How does a small protein grip a surface that mixes oily and charged groups? The site we are considering, on the UPF0225 protein YchJ from Flavobacteriales, sets aromatic side chains among glutamates, spread over helices and strands. A partner must cover the greasy parts without stranding polar groups away from water.

The target sequence: MAHKNIHTVITPEQLMRSRYSAFVLADVDYLQLSQHSSQRLSKKEAKELKLWTKSVTWIRLEVLQTTQGLEDLETGRVEFKAHYLENSRLQVIHENSKFCKENGHWVYLEAI

Our starting minibinder, 64 residues long: SREEFFREAKRLARELAKKAGRKERRLYRAFLKALERADPNSPSSFFDAFLLYMFRRAIERIYR

Nothing here is measured: the structures are models, and each effect on binding is a computer's judgment of the modelled interface. Every change is made in the binder, on the running best.

## Mutant 1: Ser45 and Ala49

We change serine 45 to proline and alanine 49 to aspartate. The loop serine rests on the target's Glu95, the helical alanine on its Trp52 and Ile93. With these in place, the binder is predicted to fall far below the running best. No reliable pose emerges. Burying a charge could be costly, as could stiffening the loop.

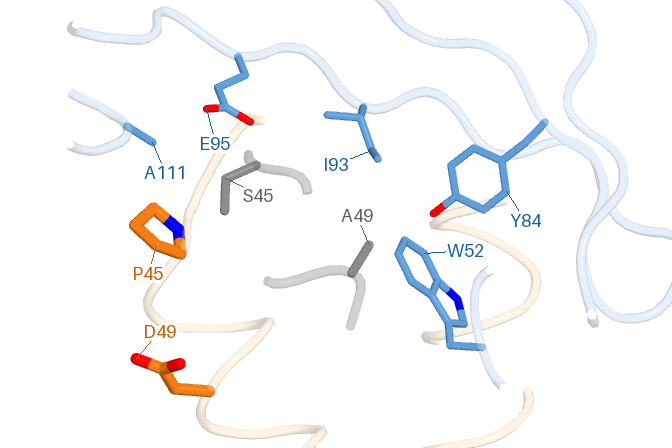
Proline 45 and aspartate 49 (new side chains orange, old gray), overlaid on the earlier pose near the target's Trp52, Ile93 and Glu95 (blue). In every panel, a dashed line is a polar contact in that particular model; only those that persist from model to model count as bonds in the text.

## Mutant 2: Pro43

Next is proline 43 to glutamate. This loop proline lies against the target's Ile93 and makes a backbone hydrogen bond with its His94. The predicted verdict: strongly destabilizing for binding. The model cannot place the binder with confidence, perhaps because the ring both shapes the loop and covers a nonpolar neighbor.

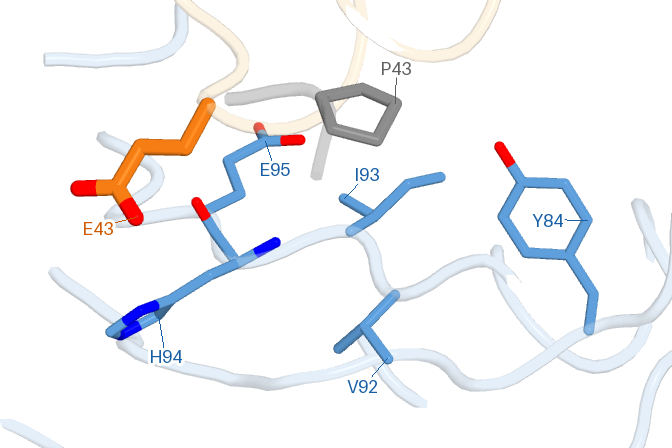
Proline 43 to glutamate, overlaid on the earlier pose near the target's Ile93 and His94.

## Mutant 3: Ser44 and Phe46

Now we change serine 44 to glutamate and phenylalanine 46 to tyrosine. The serine only grazes the target. The phenylalanine sits among the target's Phe23, Trp52, Trp58, Phe80, Ala82 and Ile93, its backbone hydrogen-bonded to Glu95. The pair greatly weakens predicted binding, leaving no dependable pose. That oily pocket may reject a hydroxyl, or the target's Glu95 may repel the new acid.

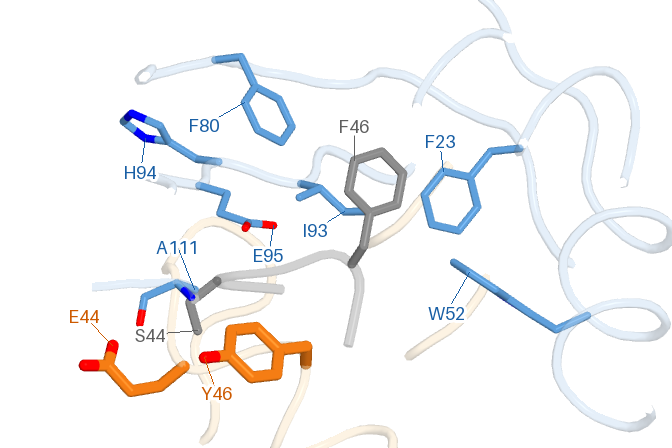
Glutamate 44 and tyrosine 46, overlaid on the earlier pose near the target's Phe23, Phe80 and Glu95.

## Mutant 4: Ala49

Changing alanine 49 to glycine removes the methyl that touches the target's Trp52 and Ile93. The binder's modelled hold is essentially unchanged. Glycine just brushes the target's Trp52 and Tyr84, so the methyl seems dispensable. We keep the starting design.

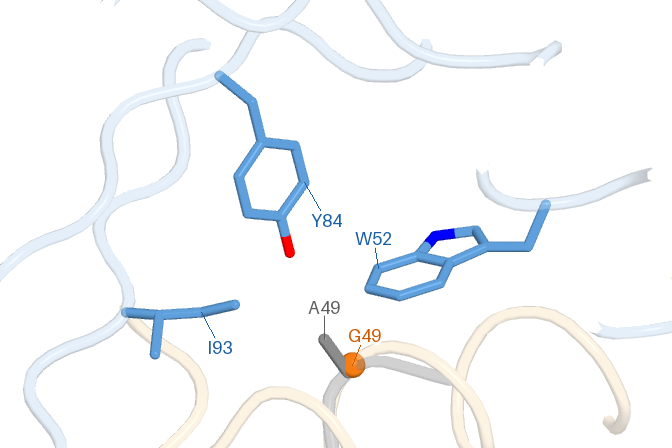
Alanine 49 to glycine beside the target's Trp52, Tyr84 and Ile93.

## Mutant 5: Arg2 and Pro43

We change arginine 2 to alanine and proline 43 to leucine. The arginine, in the first helix, has no lasting partner; the proline meets the target's Ile93 and His94. The binder is expected to badly underperform the running best, and finds no convincing pose. Leucine is nonpolar, so greasiness may not replace the ring, though the arginine's loss could contribute.

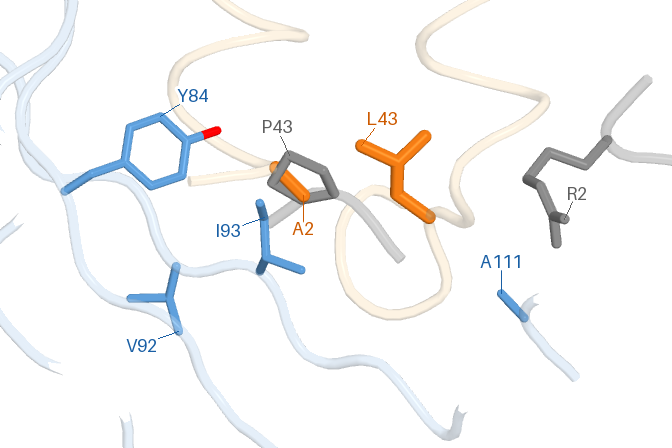
Alanine 2 and leucine 43, overlaid on the earlier pose near the target's Val92 and Ile93.

## Mutant 6: Ser42 and Phe50

Here we change serine 42 to isoleucine and phenylalanine 50 to serine. The serine skims the target's Gln91 and Val92; the phenylalanine leans on its helical Glu48, Leu49 and Trp52. The computed call is sharply destabilizing, with the binder's placement uncertain. Losing a broad aromatic face is a plausible cause, but the loop change may share the blame.

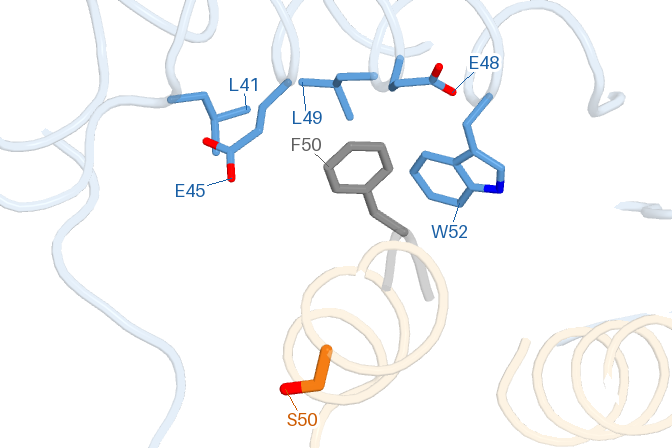
Phenylalanine 50 to serine, overlaid on the earlier pose near the target's Glu48, Leu49 and Trp52.

## Mutant 7: Ser44 and Ala49

Consider serine 44 to asparagine with alanine 49 to tyrosine. The serine lightly touches the target's His94, Glu95 and Ala111, while the alanine faces its Trp52 and Ile93. Together the changes weaken predicted binding severely. No trustworthy pose results. Tyrosine may not fit where a methyl sat, although asparagine is untested alone.

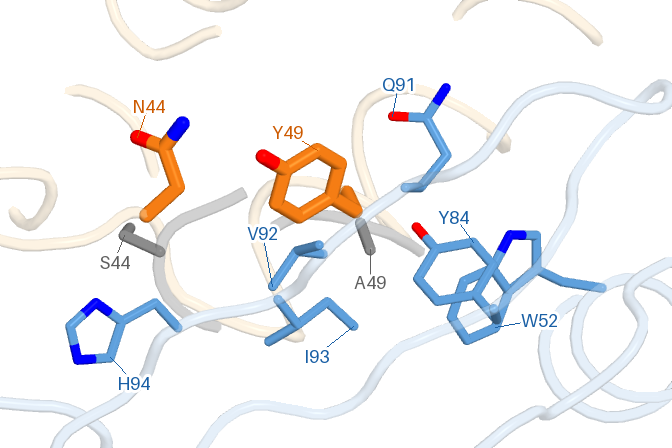
Asparagine 44 and tyrosine 49 near the target's Trp52, Ile93 and His94.

## Mutant 8: Ala58

We change alanine 58 to arginine, at a third-helix position with no steady target contact. The predicted hold tightens greatly, and this becomes the running best. The arginine finds no steady partner either. Elsewhere, the binder's Ser42 gains a hydrogen bond to the backbone of the target's Val92, its Phe46 reaches the target's Met16, and its Arg2 approaches the target's like-charged Arg89. The effect seems indirect; the contacts do not show how it arises.

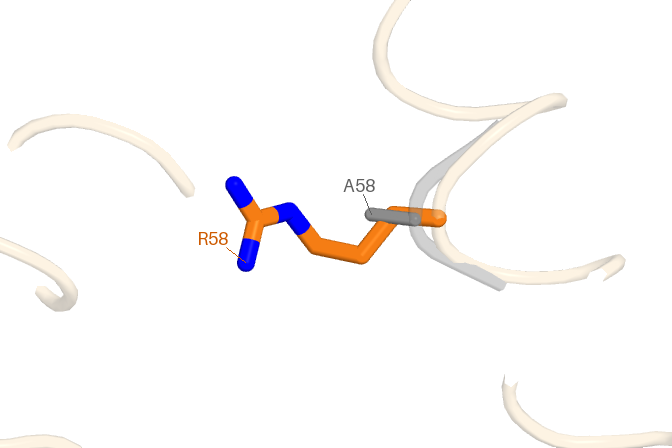
Alanine 58 to arginine, with no target residue near enough to draw.

## Mutant 9: Ser45 and Phe50

Next come serine 45 to valine and phenylalanine 50 to tryptophan. The serine touches the target's Glu95, the phenylalanine its Glu48, Leu49 and Trp52. The binder is predicted to trail the running best by a wide margin, without a credible pose. Both replacements are bulkier, and either might crowd the interface.

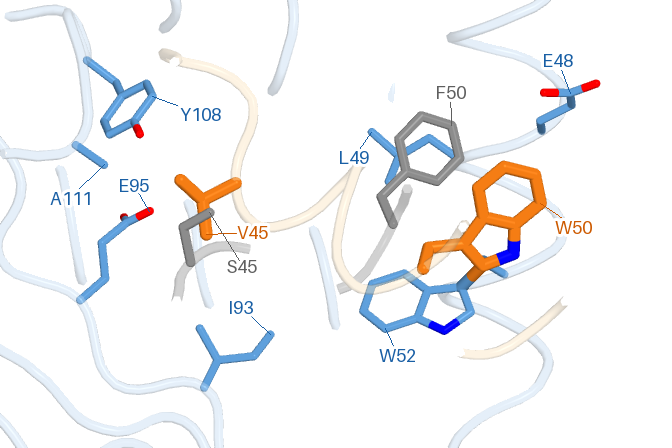
Valine 45 and tryptophan 50 near the target's Leu49, Trp52 and Glu95.

## Mutant 10: Phe46 and Ala49

We change phenylalanine 46 to methionine and alanine 49 to glycine. The first fills the target's aromatic pocket; the second touches its Trp52 and Ile93. The predicted verdict is stabilizing, and we carry both forward, alongside Arg58.

Methionine retains the target's Phe23, Trp58, Phe80 and Ile93 and the backbone bond to Glu95, but leaves Met16, Trp52 and Ala82. Glycine makes only glancing contact. The binder's Ser42 adds a hydrogen bond to the target's Gln91, and its Tyr53 reaches the target's Leu51, while its Asn41 loses a backbone bond to the target's Val92. A flexible side chain may let the binder settle better. Glycine alone looked neutral earlier, which hints at methionine, but the two may cooperate.

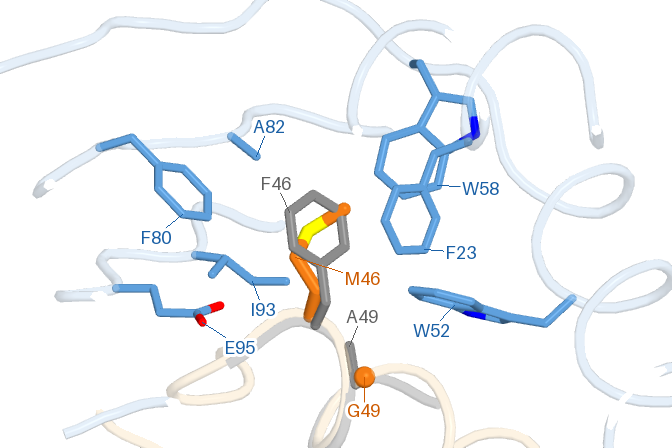
Methionine 46 and glycine 49 near the target's Phe23, Trp52, Trp58 and Phe80.

## Mutant 11: Met54

Now take methionine 54 to arginine, where the methionine lies against the target's Glu48. This markedly weakens predicted binding. Arginine forms salt bridges with the target's Glu45 and Glu48, yet the binder's Ser42 loses its hydrogen bonds. Exposed ion pairs often gain little, and these may pull the binder out of position.

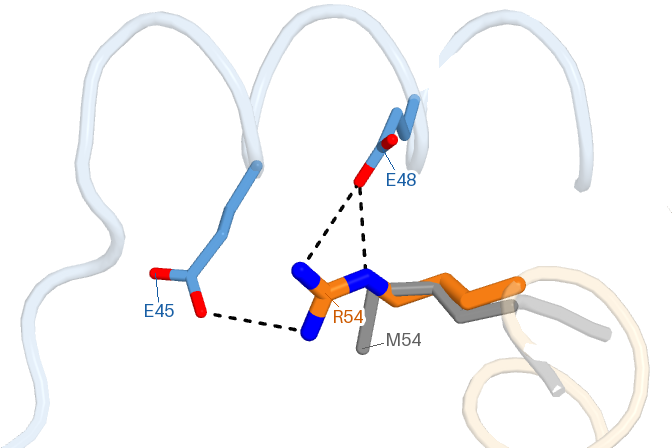
Methionine 54 to arginine beside the target's Glu45 and Glu48.

## Mutant 12: Tyr53 and Met54

We pair tyrosine 53 to tryptophan with methionine 54 to arginine. The tyrosine covers the target's Leu51 and Trp52, the methionine its Glu48. The modelled hold loosens considerably. Tryptophan additionally reaches Glu48, the salt bridges form again, and the binder's Ser42 bonds vanish again. Arginine alone suffices for a large drop, so we learn only that tryptophan does not rescue it.

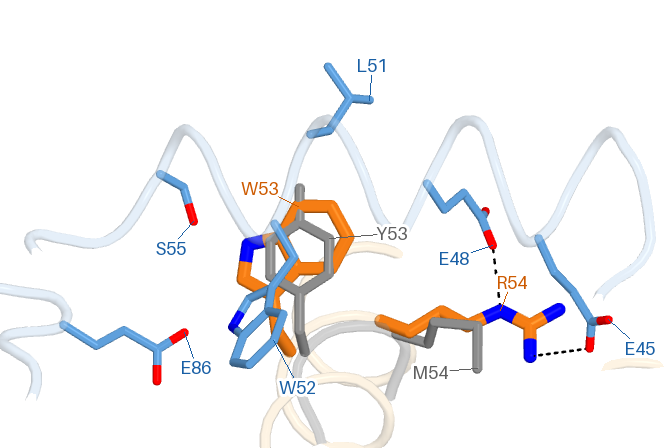
Tryptophan 53 and arginine 54 near the target's Glu45, Glu48, Leu51 and Trp52.

## Mutant 13: Ser44 and Ser45

In the loop, we change serine 44 to lysine and serine 45 to threonine. The former grazes the target's Ile93, His94 and Glu95; the latter rests on Glu95. The binder is expected to do far worse than the running best. Lysine still hardly engages, and threonine adds the target's Ala111. But the binder's Ser42 bonds and the salt bridge from its Arg56 to the target's Glu86 disappear, suggesting that extra bulk shifts the fit.

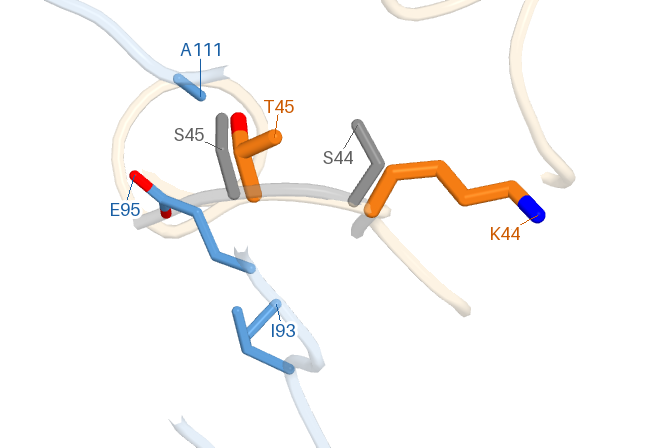
Lysine 44 and threonine 45 near the target's Ile93, Glu95 and Ala111.

## Mutant 14: Phe50

We change phenylalanine 50 to lysine, replacing the ring against the target's Glu48, Leu49 and Trp52. The computed verdict: heavily destabilizing. No pose is well supported, despite the nearby acid. Given the serine and tryptophan mutants too, this spot probably wants a nonpolar group of phenylalanine's size.

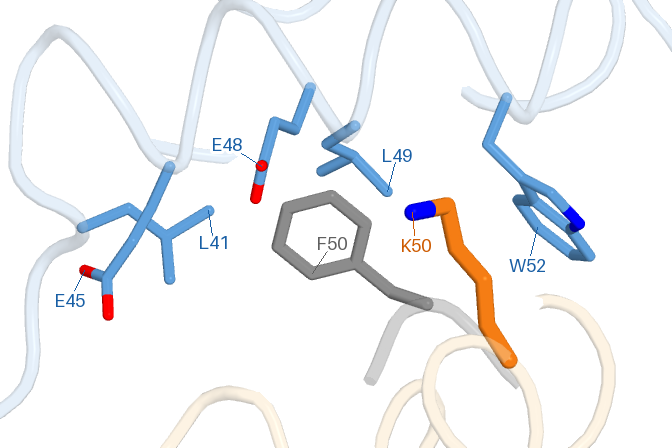
Phenylalanine 50 to lysine near the target's Glu48, Leu49 and Trp52.

## Mutant 15: Arg56

Next is arginine 56 to histidine, at the salt bridge with the target's Glu86. The change weakens predicted binding substantially. Histidine keeps no steady contact, and the binder's Ser42 bonds are lost too. Shorter and mostly uncharged, it presumably cannot stand in for arginine.

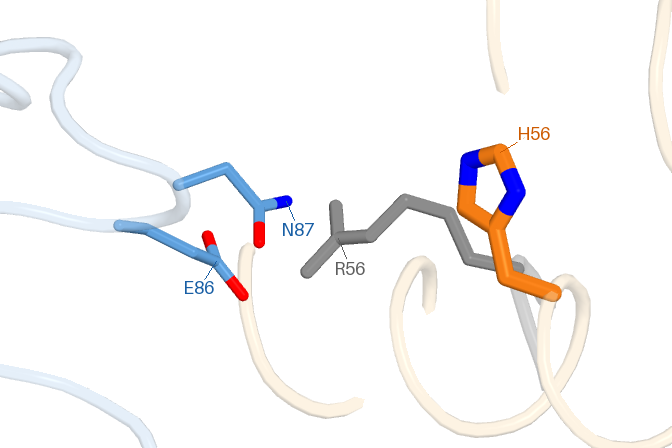
Arginine 56 to histidine near the target's Glu86 and Asn87.

## Mutant 16: Pro43

We change proline 43 to alanine, trimming the ring that meets the target's Ile93. The predicted hold loosens drastically, and no reliable pose remains. With acidic, large and small replacements all faring poorly, proline's rigid shape is probably what counts.

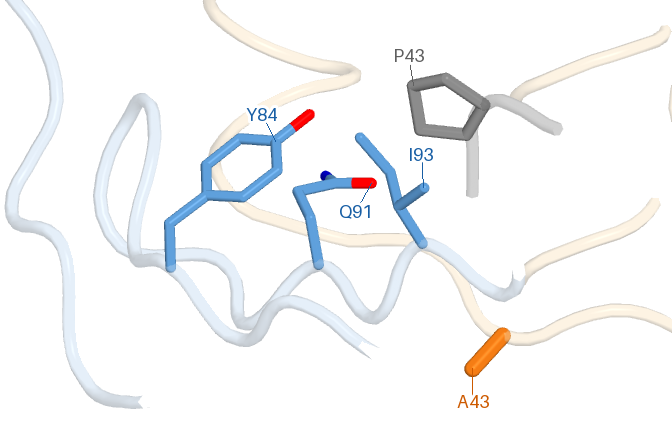
Proline 43 to alanine, overlaid on the earlier pose near the target's Tyr84, Gln91 and Ile93.

## What this target wants

The overall best is mutant 10, carrying Met46, Gly49 and Arg58. It has a confidently modelled interface and is predicted to bind far better than the start.

Its sequence: SREEFFREAKRLARELAKKAGRKERRLYRAFLKALERADPNSPSSMFDGFLLYMFRRRIERIYR

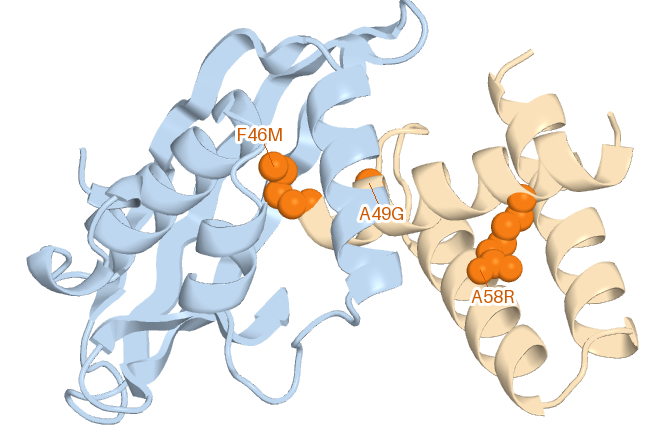
The final complex, with the target pale blue, the binder pale orange and the changed side chains as orange spheres.

The predictions favor a nonpolar core: methionine at binder position 46 in the target's aromatic pocket, phenylalanine at 50 against its Leu49 and Trp52, and glycine or alanine at 49. Along the target's strand, they favor proline at 43 and small serines at 42, 44 and 45, although the serines were changed only in pairs. Around this core, they favor keeping the binder's Tyr53 and Met54, its Arg56 for the target's Glu86, and its Arg58, whose benefit is unexplained.

They argue against charge or added bulk in the core, replacing the proline, and arginine at 54. Above all, a new salt bridge is no guarantee of better predicted binding when the loop's hydrogen bonds are lost with it.